The binder covers a largely nonpolar surface on a bacterial cupin domain-containing protein, where phenylalanine and leucine on a strand combine with proline and tryptophan in a helix, and loops offer further packing and hydrogen bonds.

Target sequence: MPFIAHHDAPAFSLHGASFTGLASPTRGATETAVWLVALAPGTPGTPHQLTREEVFIGLEGQASATVGDETHEITPGSALIVPAHTTFTINNHSDAPFRAVAVLPVGGQAMLAGQAPFTPPWAA

Starting minibinder, 76 residues: NPVRFDPREREIMQRLQQRFLHLLQAFYDYKELADETGDEEYKELAEIYFELAMGYTQLIAEFALRVRRKQRAAQQ

Folding the sequences together gives this model.
Amino acid sequence: MPFIAHHDAPAFSLHGASFTGLASPTRGATETAVWLVALAPGTPGTPHQLTREEVFIGLEGQASATVGDETHEITPGSALIVPAHTTFTINNHSDAPFRAVAVLPVGGQAMLAGQAPFTPPWAA
Amino acid sequence: NPVRFDPREREIMQRLQQRFLHLLQAFYDYKELADETGDEEYKELAEIYFELAMGYTQLIAEFALRVRRKQRAAQQ
């Protein structure tokens, strides 16, 4: 029965964000990838898309999310649904860390403008 | 059935993934310099680093397939 203790979860960093890999194919999941994301204070986001729907659930702090033409604030207990192939950005303009859970179907890939898709390590 | 990576396989995977991320970070660094300066040389370097990072995605996929094939053989 797969169980991922926090001390066994790999940590990754990219472009001002930190990720803690929890559920993924490498760690025994077959359908759902789940990780923790943290944005340091003042971290701007990078516009990107996913090939599958991604859901964020706020745990701590706040962040501004732009999904397509709409902007929303993510706070503890709120959820953001990012549809597949929809450009979005999450920015932490505050002076405190933002933390969230992210959920993506296994096999979902990130797409940066003008670049080939790739599977994020925290989801692989 | 889920593919189970043993501890050594997870270590190898994490090493490959960290190398991918280091190259992808270099892509972002040069992209930012290109945007700030307008210098086409930085844009070209960013593209080179993205291509190198994508090479690591191929290595990662091949390693994952090797683990899956090993696990399938063990189930027979």
């Amino acid at each position: 029965m797969p169980f991922i203790a926090h001390h066994d979860a790999p940590a990754f960093s990219l472009h001002g964000a930190s990720f803690t890999g929890l559920a993924s194919p490498t760690r025994g999941a077959t359908e759902t990838a789940v990780w923790l994301v943290a944005l340091a204070p003042g971290t701007p986001g990078t516009p990107h898309q996913l090939t599958r729907e991604e859901v964020f659930i706020g745990l701590e702090g706040q962040a501004s999310a732009t999904v397509g033409d709409e902007t929303h604030e993510i706070t503890p207990g709120s959820a953001l649904i990012v549809p597949a192939h929809t450009t979005f950005t999450i920015n932490n303009h505050s002076d405190a860390p933002f933390r969230a859970v992210a959920v993506l179907p296994v096999g979902g890939q990130a797409m940066l403008a003008g670049q080939a898709p790739f599977t994020p390590p925290w989801a692989a | 059935n889920p593919v189970r990576f043993d501890p050594r396989e997870r270590e190898i995977m994490q090493r490959l993934q960290q190398r991918f991320l280091h190259l992808l970070q270099a892509f972002y660094d040069y992209k930012e310099l290109a945007d700030e300066t307008g210098d086409e040389e930085y844009k070209e370097l960013a593209e080179i680093y993205f291509e190198l990072a994508m090479g690591y995605t191929q290595l990662i996929a091949e390693f994952a397939l090797r683990v899956r094939r090993k696990q399938r053989a063990a189930q027979q």

All structures and binding outcomes here are computed predictions, with no affinity measurements behind them.

The binder has an N-terminal loop and two helices, with helix 1 supplying most of the starting interface. Mutations are always in the binder. Each variant is made from, and compared with, the current lead, which at first is the starting design.

Q: What happens with R10->E and L23->N, both in helix 1?

A: Predicted binding is stronger, and both mutations carry forward into the current lead. R10 only grazes target T26, whereas E10 grazes R27 as well, possibly replacing charge repulsion with attraction. Position 23 makes no lasting contact either way. Elsewhere, binder R4 now rests against target R27, binder F5 forms a backbone-to-backbone hydrogen bond with target T26, and binder R68 bonds to the backbone of target P25. Neither mutation can be credited alone.

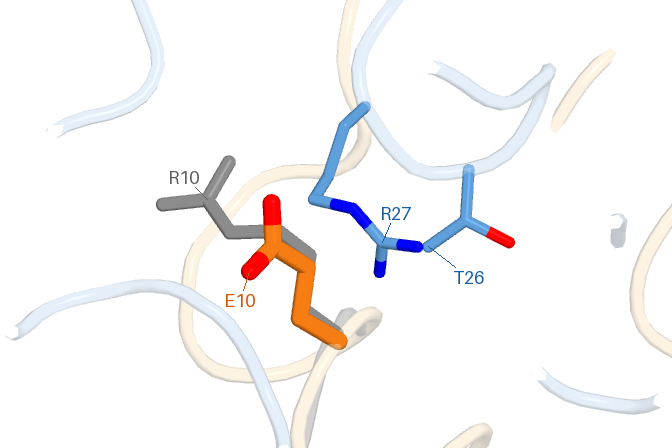
R10->E beside target T26 and R27, with the old side chain gray, the new one orange and target residues blue. Dashes in these pictures mark polar contacts in a single prediction; the text goes by what most predictions agree on, which may be fewer bonds.

Q: How does the helix 1 pair Q25->E and Y28->I fare?

A: The calculation disfavors it. Y28 lies against target L14, H15, T46 and L112, and isoleucine keeps all but L14. E25 retains the hydrogen bond to the target H15 backbone and adds packing with L14 and H15. Despite other gains, the newly acquired contacts of binder R4, F5 and R68 disappear, which may tip the balance.

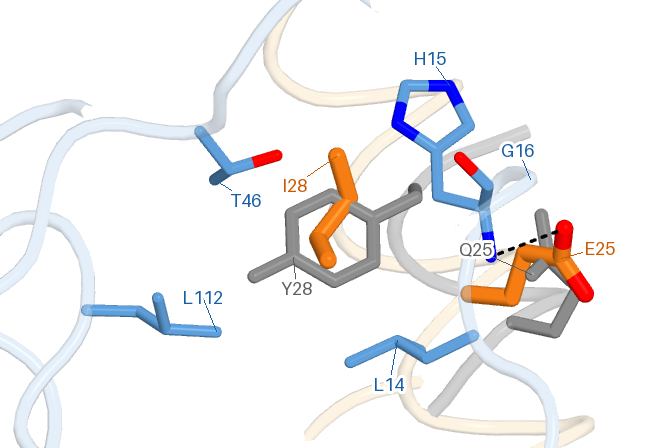
Y28->I and Q25->E with target L14, H15, T46 and L112.

Q: What follows from R4->Y in the loop and F50->W in helix 2?

A: Predicted binding is much weaker. R4 bonds to the backbone of target F3 and leans on R27, while tyrosine merely brushes target M1 and T26. W50 keeps the packing against target Q115 and F118, adding A116 and a hydrogen bond to Q115. Those gains seem insufficient to offset the looser loop and the loss of binder R68's hydrogen bond.

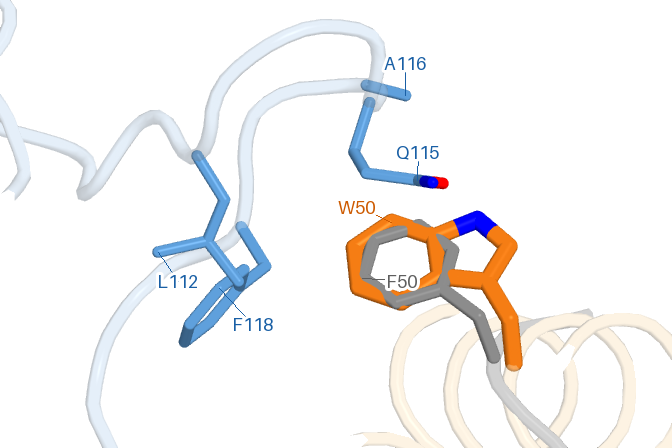
F50->W with target L112, Q115, A116 and F118.

Q: And Y28->V in helix 1 with E47->M in helix 2?

A: By the model, this variant is far less likely to bind. It cannot be placed reliably, so its contacts are unknown. Valine probably cannot span Y28's site among target L14, H15, T46 and L112, and methionine is poorly suited to replace E47's hydrogen bond to target Q115.

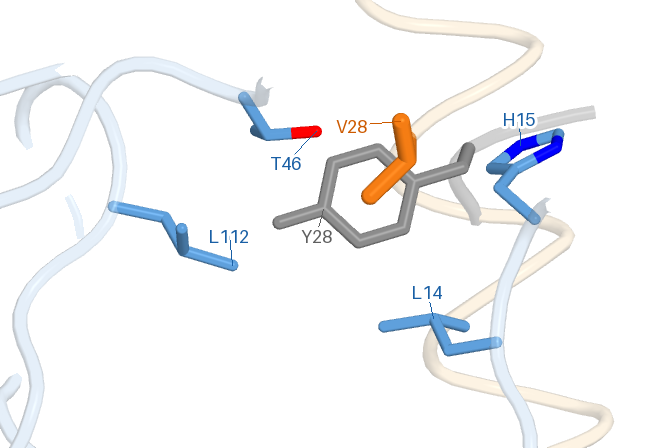
Y28->V with target L14, H15, T46 and L112.

Q: What if Q25->E is paired with Y28->L?

A: The pair is strongly disfavored by the calculation. E25 behaves as before, but L28 keeps only target L14 and H15, giving up T46 and L112. Binder L21 and L24 also leave target L14, and binder R68 loses its bond. Only position 28 distinguishes this from the isoleucine variant, suggesting that leucine's shape fits this arrangement less well.

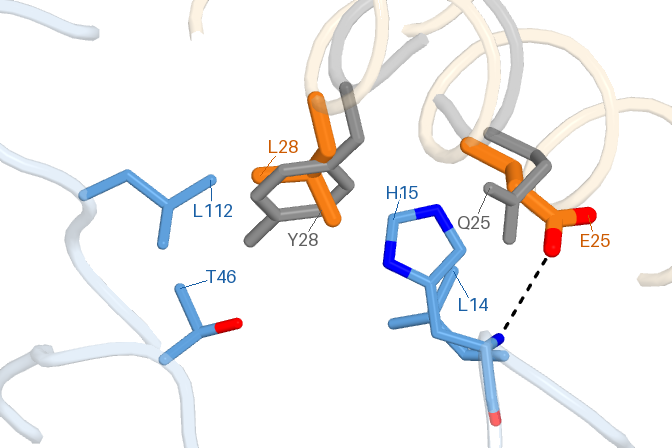
Y28->L and Q25->E with target L14, H15, T46 and L112.

Q: How do P2->D in the loop and E32->M in helix 1 affect the design?

A: Predicted binding becomes far weaker, and no dependable bound structure emerges. In the current lead, P2 sits against target T30 and E32 hydrogen-bonds to target H15. Losing proline's rigid ring, glutamate's hydrogen-bond acceptor or both could be responsible.

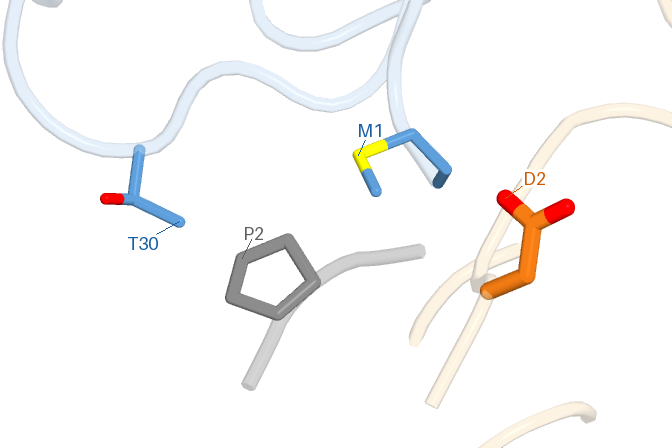
P2->D near target M1 and T30, with the variant laid onto the current lead's pose.

Q: What comes of Q18->W and L24->Y in helix 1?

A: The model makes binding far less likely and finds no convincing placement. Q18 had bonded to the backbone of target A11, while L24 nestled against target L14 and F118. The bulkier aromatic rings may crowd this face of the helix.

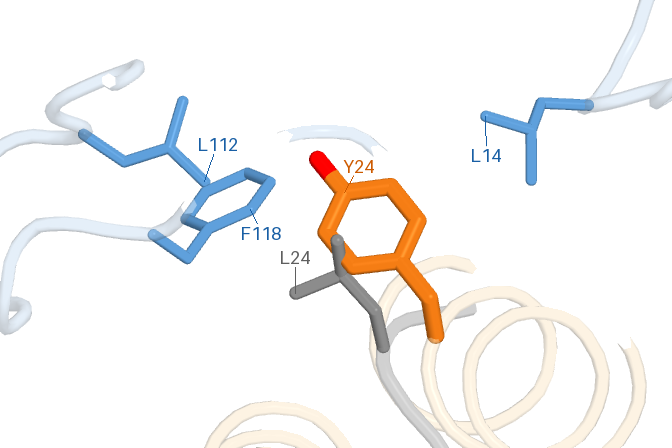
L24->Y with target L14, L112 and F118.

Q: What is the effect of F50->V and R68->M in helix 2?

A: The calculation heavily disfavors them, leaving the binder's position uncertain. Valine offers less surface than F50 does to target Q115 and F118, and methionine's side chain cannot donate R68's hydrogen bond to the target P25 backbone. Either loss might undermine the helix's hold.

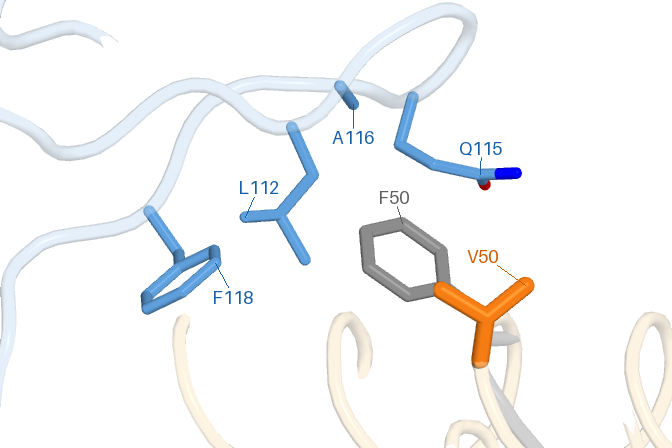
F50->V near target L112, Q115, A116 and F118, with the variant superimposed on the current lead's pose.

Q: How does a variant with Q17->Y and Y28->N in helix 1 compare?

A: Its predicted binding is weaker. The binder sits differently, and neither new residue holds a steady contact. Q17 had touched target F12 and P121, and Y28 the patch around target H15. Asparagine's small polar side chain seems a poor substitute for a ring, but the changed placement prevents a residue-by-residue explanation.

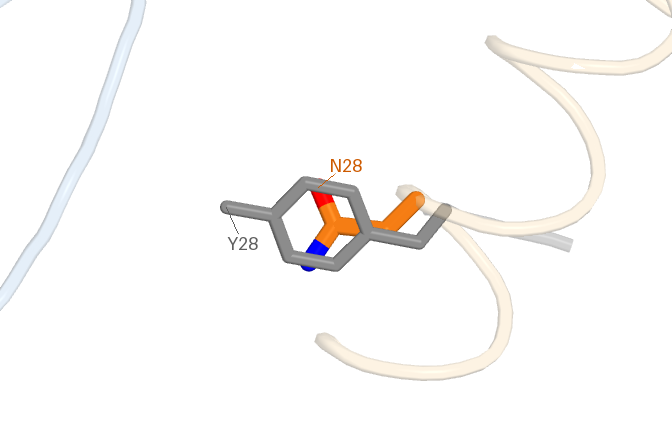
Y28->N, with the old binder laid onto the new pose and no target residue near enough to draw.

Q: What about F20->R and L21->I, neighbors in helix 1?

A: This variant is much less likely to bind, by the model, and has no trustworthy pose. F20 covers target F118 and P121, while L21 fits among target F12, L14, P121 and W122. Arginine would bring charge into this nonpolar patch, and isoleucine's branch near the backbone could disturb the fit.

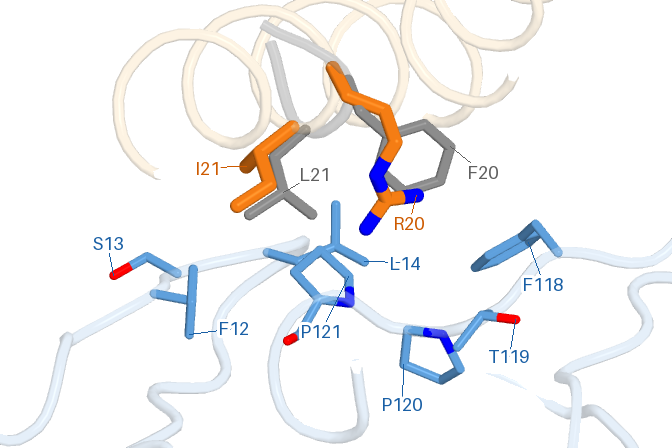
F20->R and L21->I near target F12, L14, F118 and P121, with the variant laid onto the current lead's pose.

Q: Where do V3->N in the loop and Q25->Y in helix 1 leave the design?

A: Far weaker in predicted binding, with no reliable bound arrangement. V3 only skims target G28, whereas Q25 bonds to the target H15 backbone. A rigid tyrosine may be unable to reproduce that bond, though an effect of the loop mutation cannot be excluded.

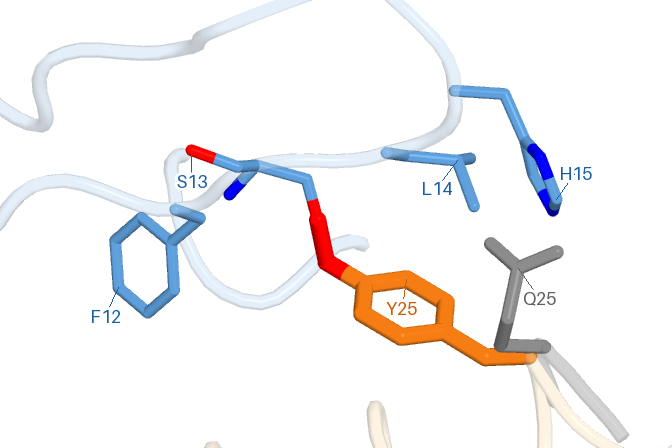
Q25->Y with target F12, S13, L14 and H15.

Q: What comes of Q14->Y in helix 1 and A64->Q in helix 2?

A: The calculation favors this variant, which becomes the current lead with both mutations. Q14 packed against target P10 alone. Y14 adds target F12 and a hydrogen bond to the A11 backbone, while binder Q18 loses its own bond there. A ring bearing a hydroxyl plausibly suits this mix of nonpolar side chains and accessible backbone. Q64 lightly touches target A124, where alanine had no steady contact, and binder M13 now packs there. The two mutations' contributions are not separated.

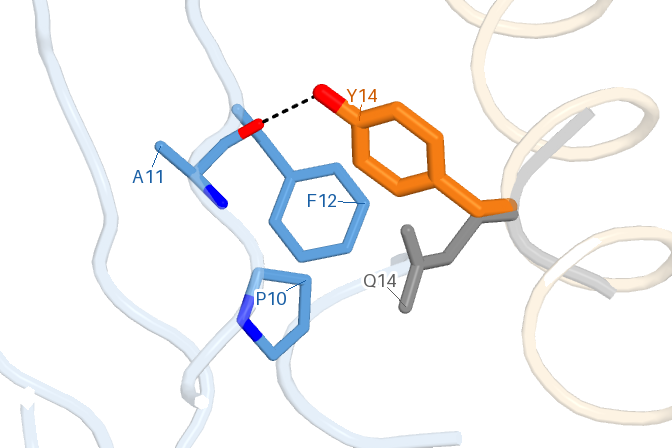
Q14->Y with target P10, A11 and F12.

Q: How do E32->N in helix 1 and Q64->W in helix 2 fare?

A: Predicted binding is much weaker. The shorter N32 loses the hydrogen bond to target H15, although binder Q25 gains one. W64 trades a light touch on target A124 for packing against P25. Meanwhile, binder R4 and M13 lose their packing and F5 its backbone bond, perhaps because the large ring displaces that end of the binder.

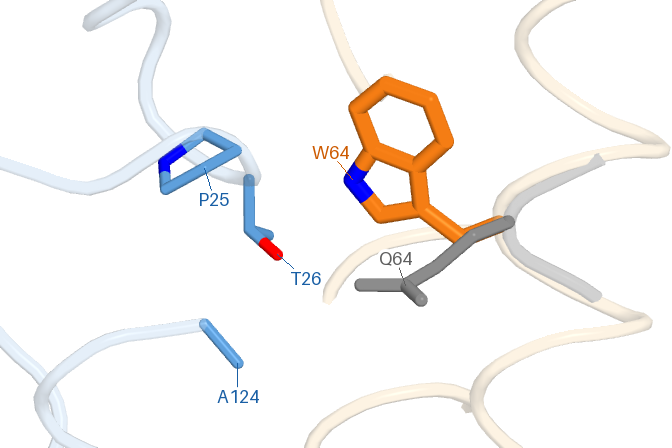
Q64->W with target P25, T26 and A124.

Q: What happens when the loop receives R4->K and F5->K?

A: The variant is strongly disfavored by the calculation. K4 keeps the positive charge but loses target F3 and R27, suggesting that charge alone is insufficient. K5 abandons both the packing and the backbone bond with target T26 and meets target M1 instead. Binder P2, M13 and R68 also lose contacts.

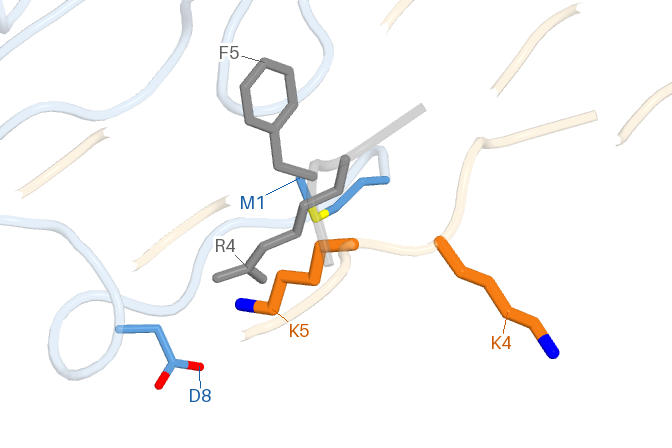
F5->K and R4->K near target M1 and D8, with the old binder laid onto the new pose.

Q: And R4->E in the loop with Y28->F in helix 1?

A: Binding is less likely, by the model. F28 keeps all of tyrosine's packing partners, so the ring appears sufficient for those contacts. E4 loses target F3 and R27, and binder M13 and R68 disengage, although binder Q18 regains its bond to target A11. The contacts point toward position 4, without clearing the loss of the hydroxyl.

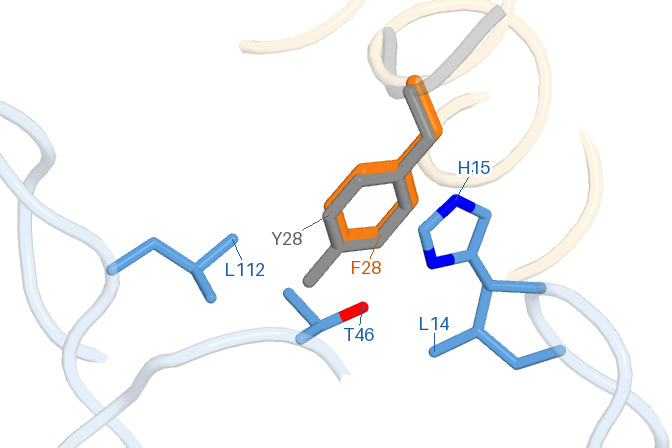
Y28->F with target L14, H15, T46 and L112.

Q: What results from Q18->F in helix 1 and M54->V in helix 2?

A: Much weaker predicted binding. Q18 only brushed target A11 and F12, M54 reached target F118, and neither replacement maintains a contact. Valine is probably too short to reach that ring and is also less suited to a helix. Binder Y28 loses target L14 as well.

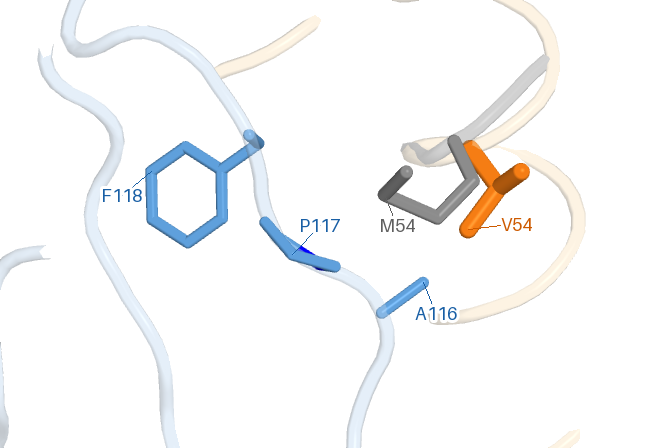
M54->V with target A116, P117 and F118.

Q: How does the design respond to F5->L in the loop and F27->L in helix 1?

A: The model rates it far less likely to bind. L5 still lies against target T26 but lacks the backbone bond, while L27 leaves target Q115 and scarcely reaches L112. Binder M13's packing and the hydrogen bonds of binder Q17 and R68 vanish too. The flat rings may position the binder in ways leucine cannot.

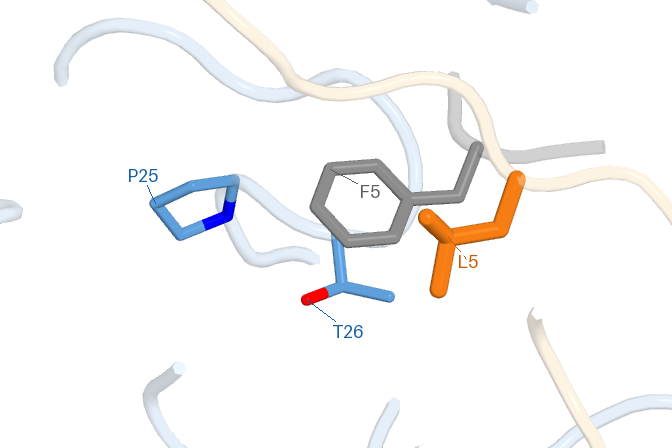
F5->L with target P25 and T26.

Q: What do F5->A in the loop and M13->T in helix 1 do?

A: They weaken predicted binding. A5 loses the packing and backbone bond with target T26, T13 loses target A124, and binder R68 releases target P25. As with lysine and leucine at position 5, a backbone bond disappears when the side chain changes, suggesting that phenylalanine helps hold the loop in place.

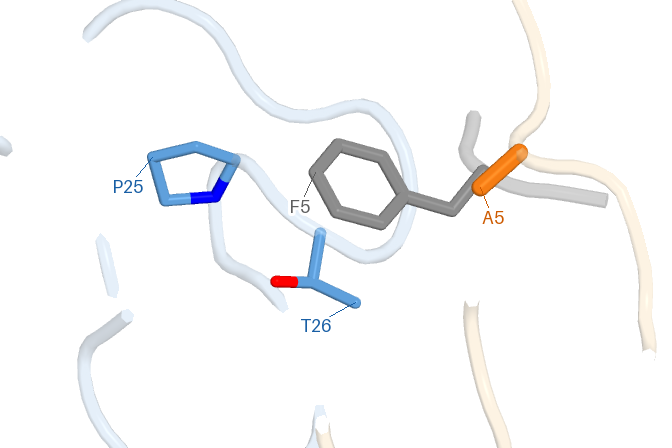
F5->A with target P25 and T26.

Q: What is the outcome of Q17->F in helix 1 and F50->Y in helix 2?

A: Predicted binding is about the same, and the current lead stays. F17 keeps target F12 and P121 and adds A124, but forfeits the bond to the P121 backbone. Y50 keeps target Q115 and A116, exchanging F118 packing for a bond to the A116 backbone. Binder M13 shifts from target A124 to T26. These trades may roughly cancel.

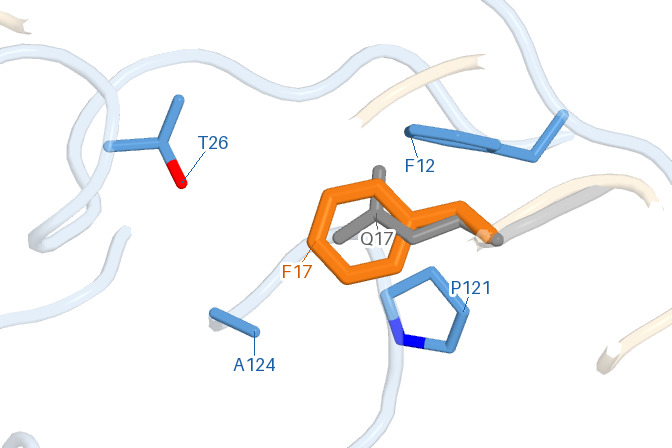
Q17->F with target F12, T26, P121 and A124.

The best design overall carries R10->E, Q14->Y, L23->N and A64->Q. Its predicted binding is far stronger than the starting design's, and its interface is modelled with confidence.

Final sequence: NPVRFDPREEEIMYRLQQRFLHNLQAFYDYKELADETGDEEYKELAEIYFELAMGYTQLIAEFQLRVRRKQRAAQQ

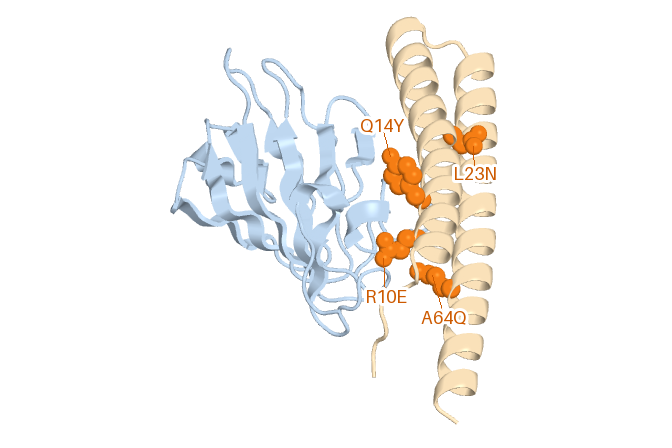
The whole final complex, with the target pale blue, the binder pale orange and side chains that differ from the start as orange spheres.

Because mutations come in pairs, preferences at single positions remain inferences. The predictions favor a nonpolar center, with binder F20, L21, L24 and the long M54 covering target F12, L14, F118, P121 and W122. Around it they favor aromatic rings: binder Y14 beside target P10, A11 and F12, binder Y28 across target L14, H15, T46 and L112, and binder F27 and F50 by target Q115. Tyrosine at 50 is tolerated together with phenylalanine at 17.

At the edges, the predictions favor hydrogen-bonding side chains, with binder Q25 and E32 at target H15 and binder R68 at target P25. They also favor keeping binder P2, R4 and F5 against target T30, R27 and T26, respectively, and an acidic residue at binder position 10 fits alongside them. The changes to avoid, by the model, are adding charge or bulk to the nonpolar center, shortening side chains that reach the target, replacing contacting rings with nonaromatic residues, and gaining local packing at the expense of hydrogen bonds to the target's loops.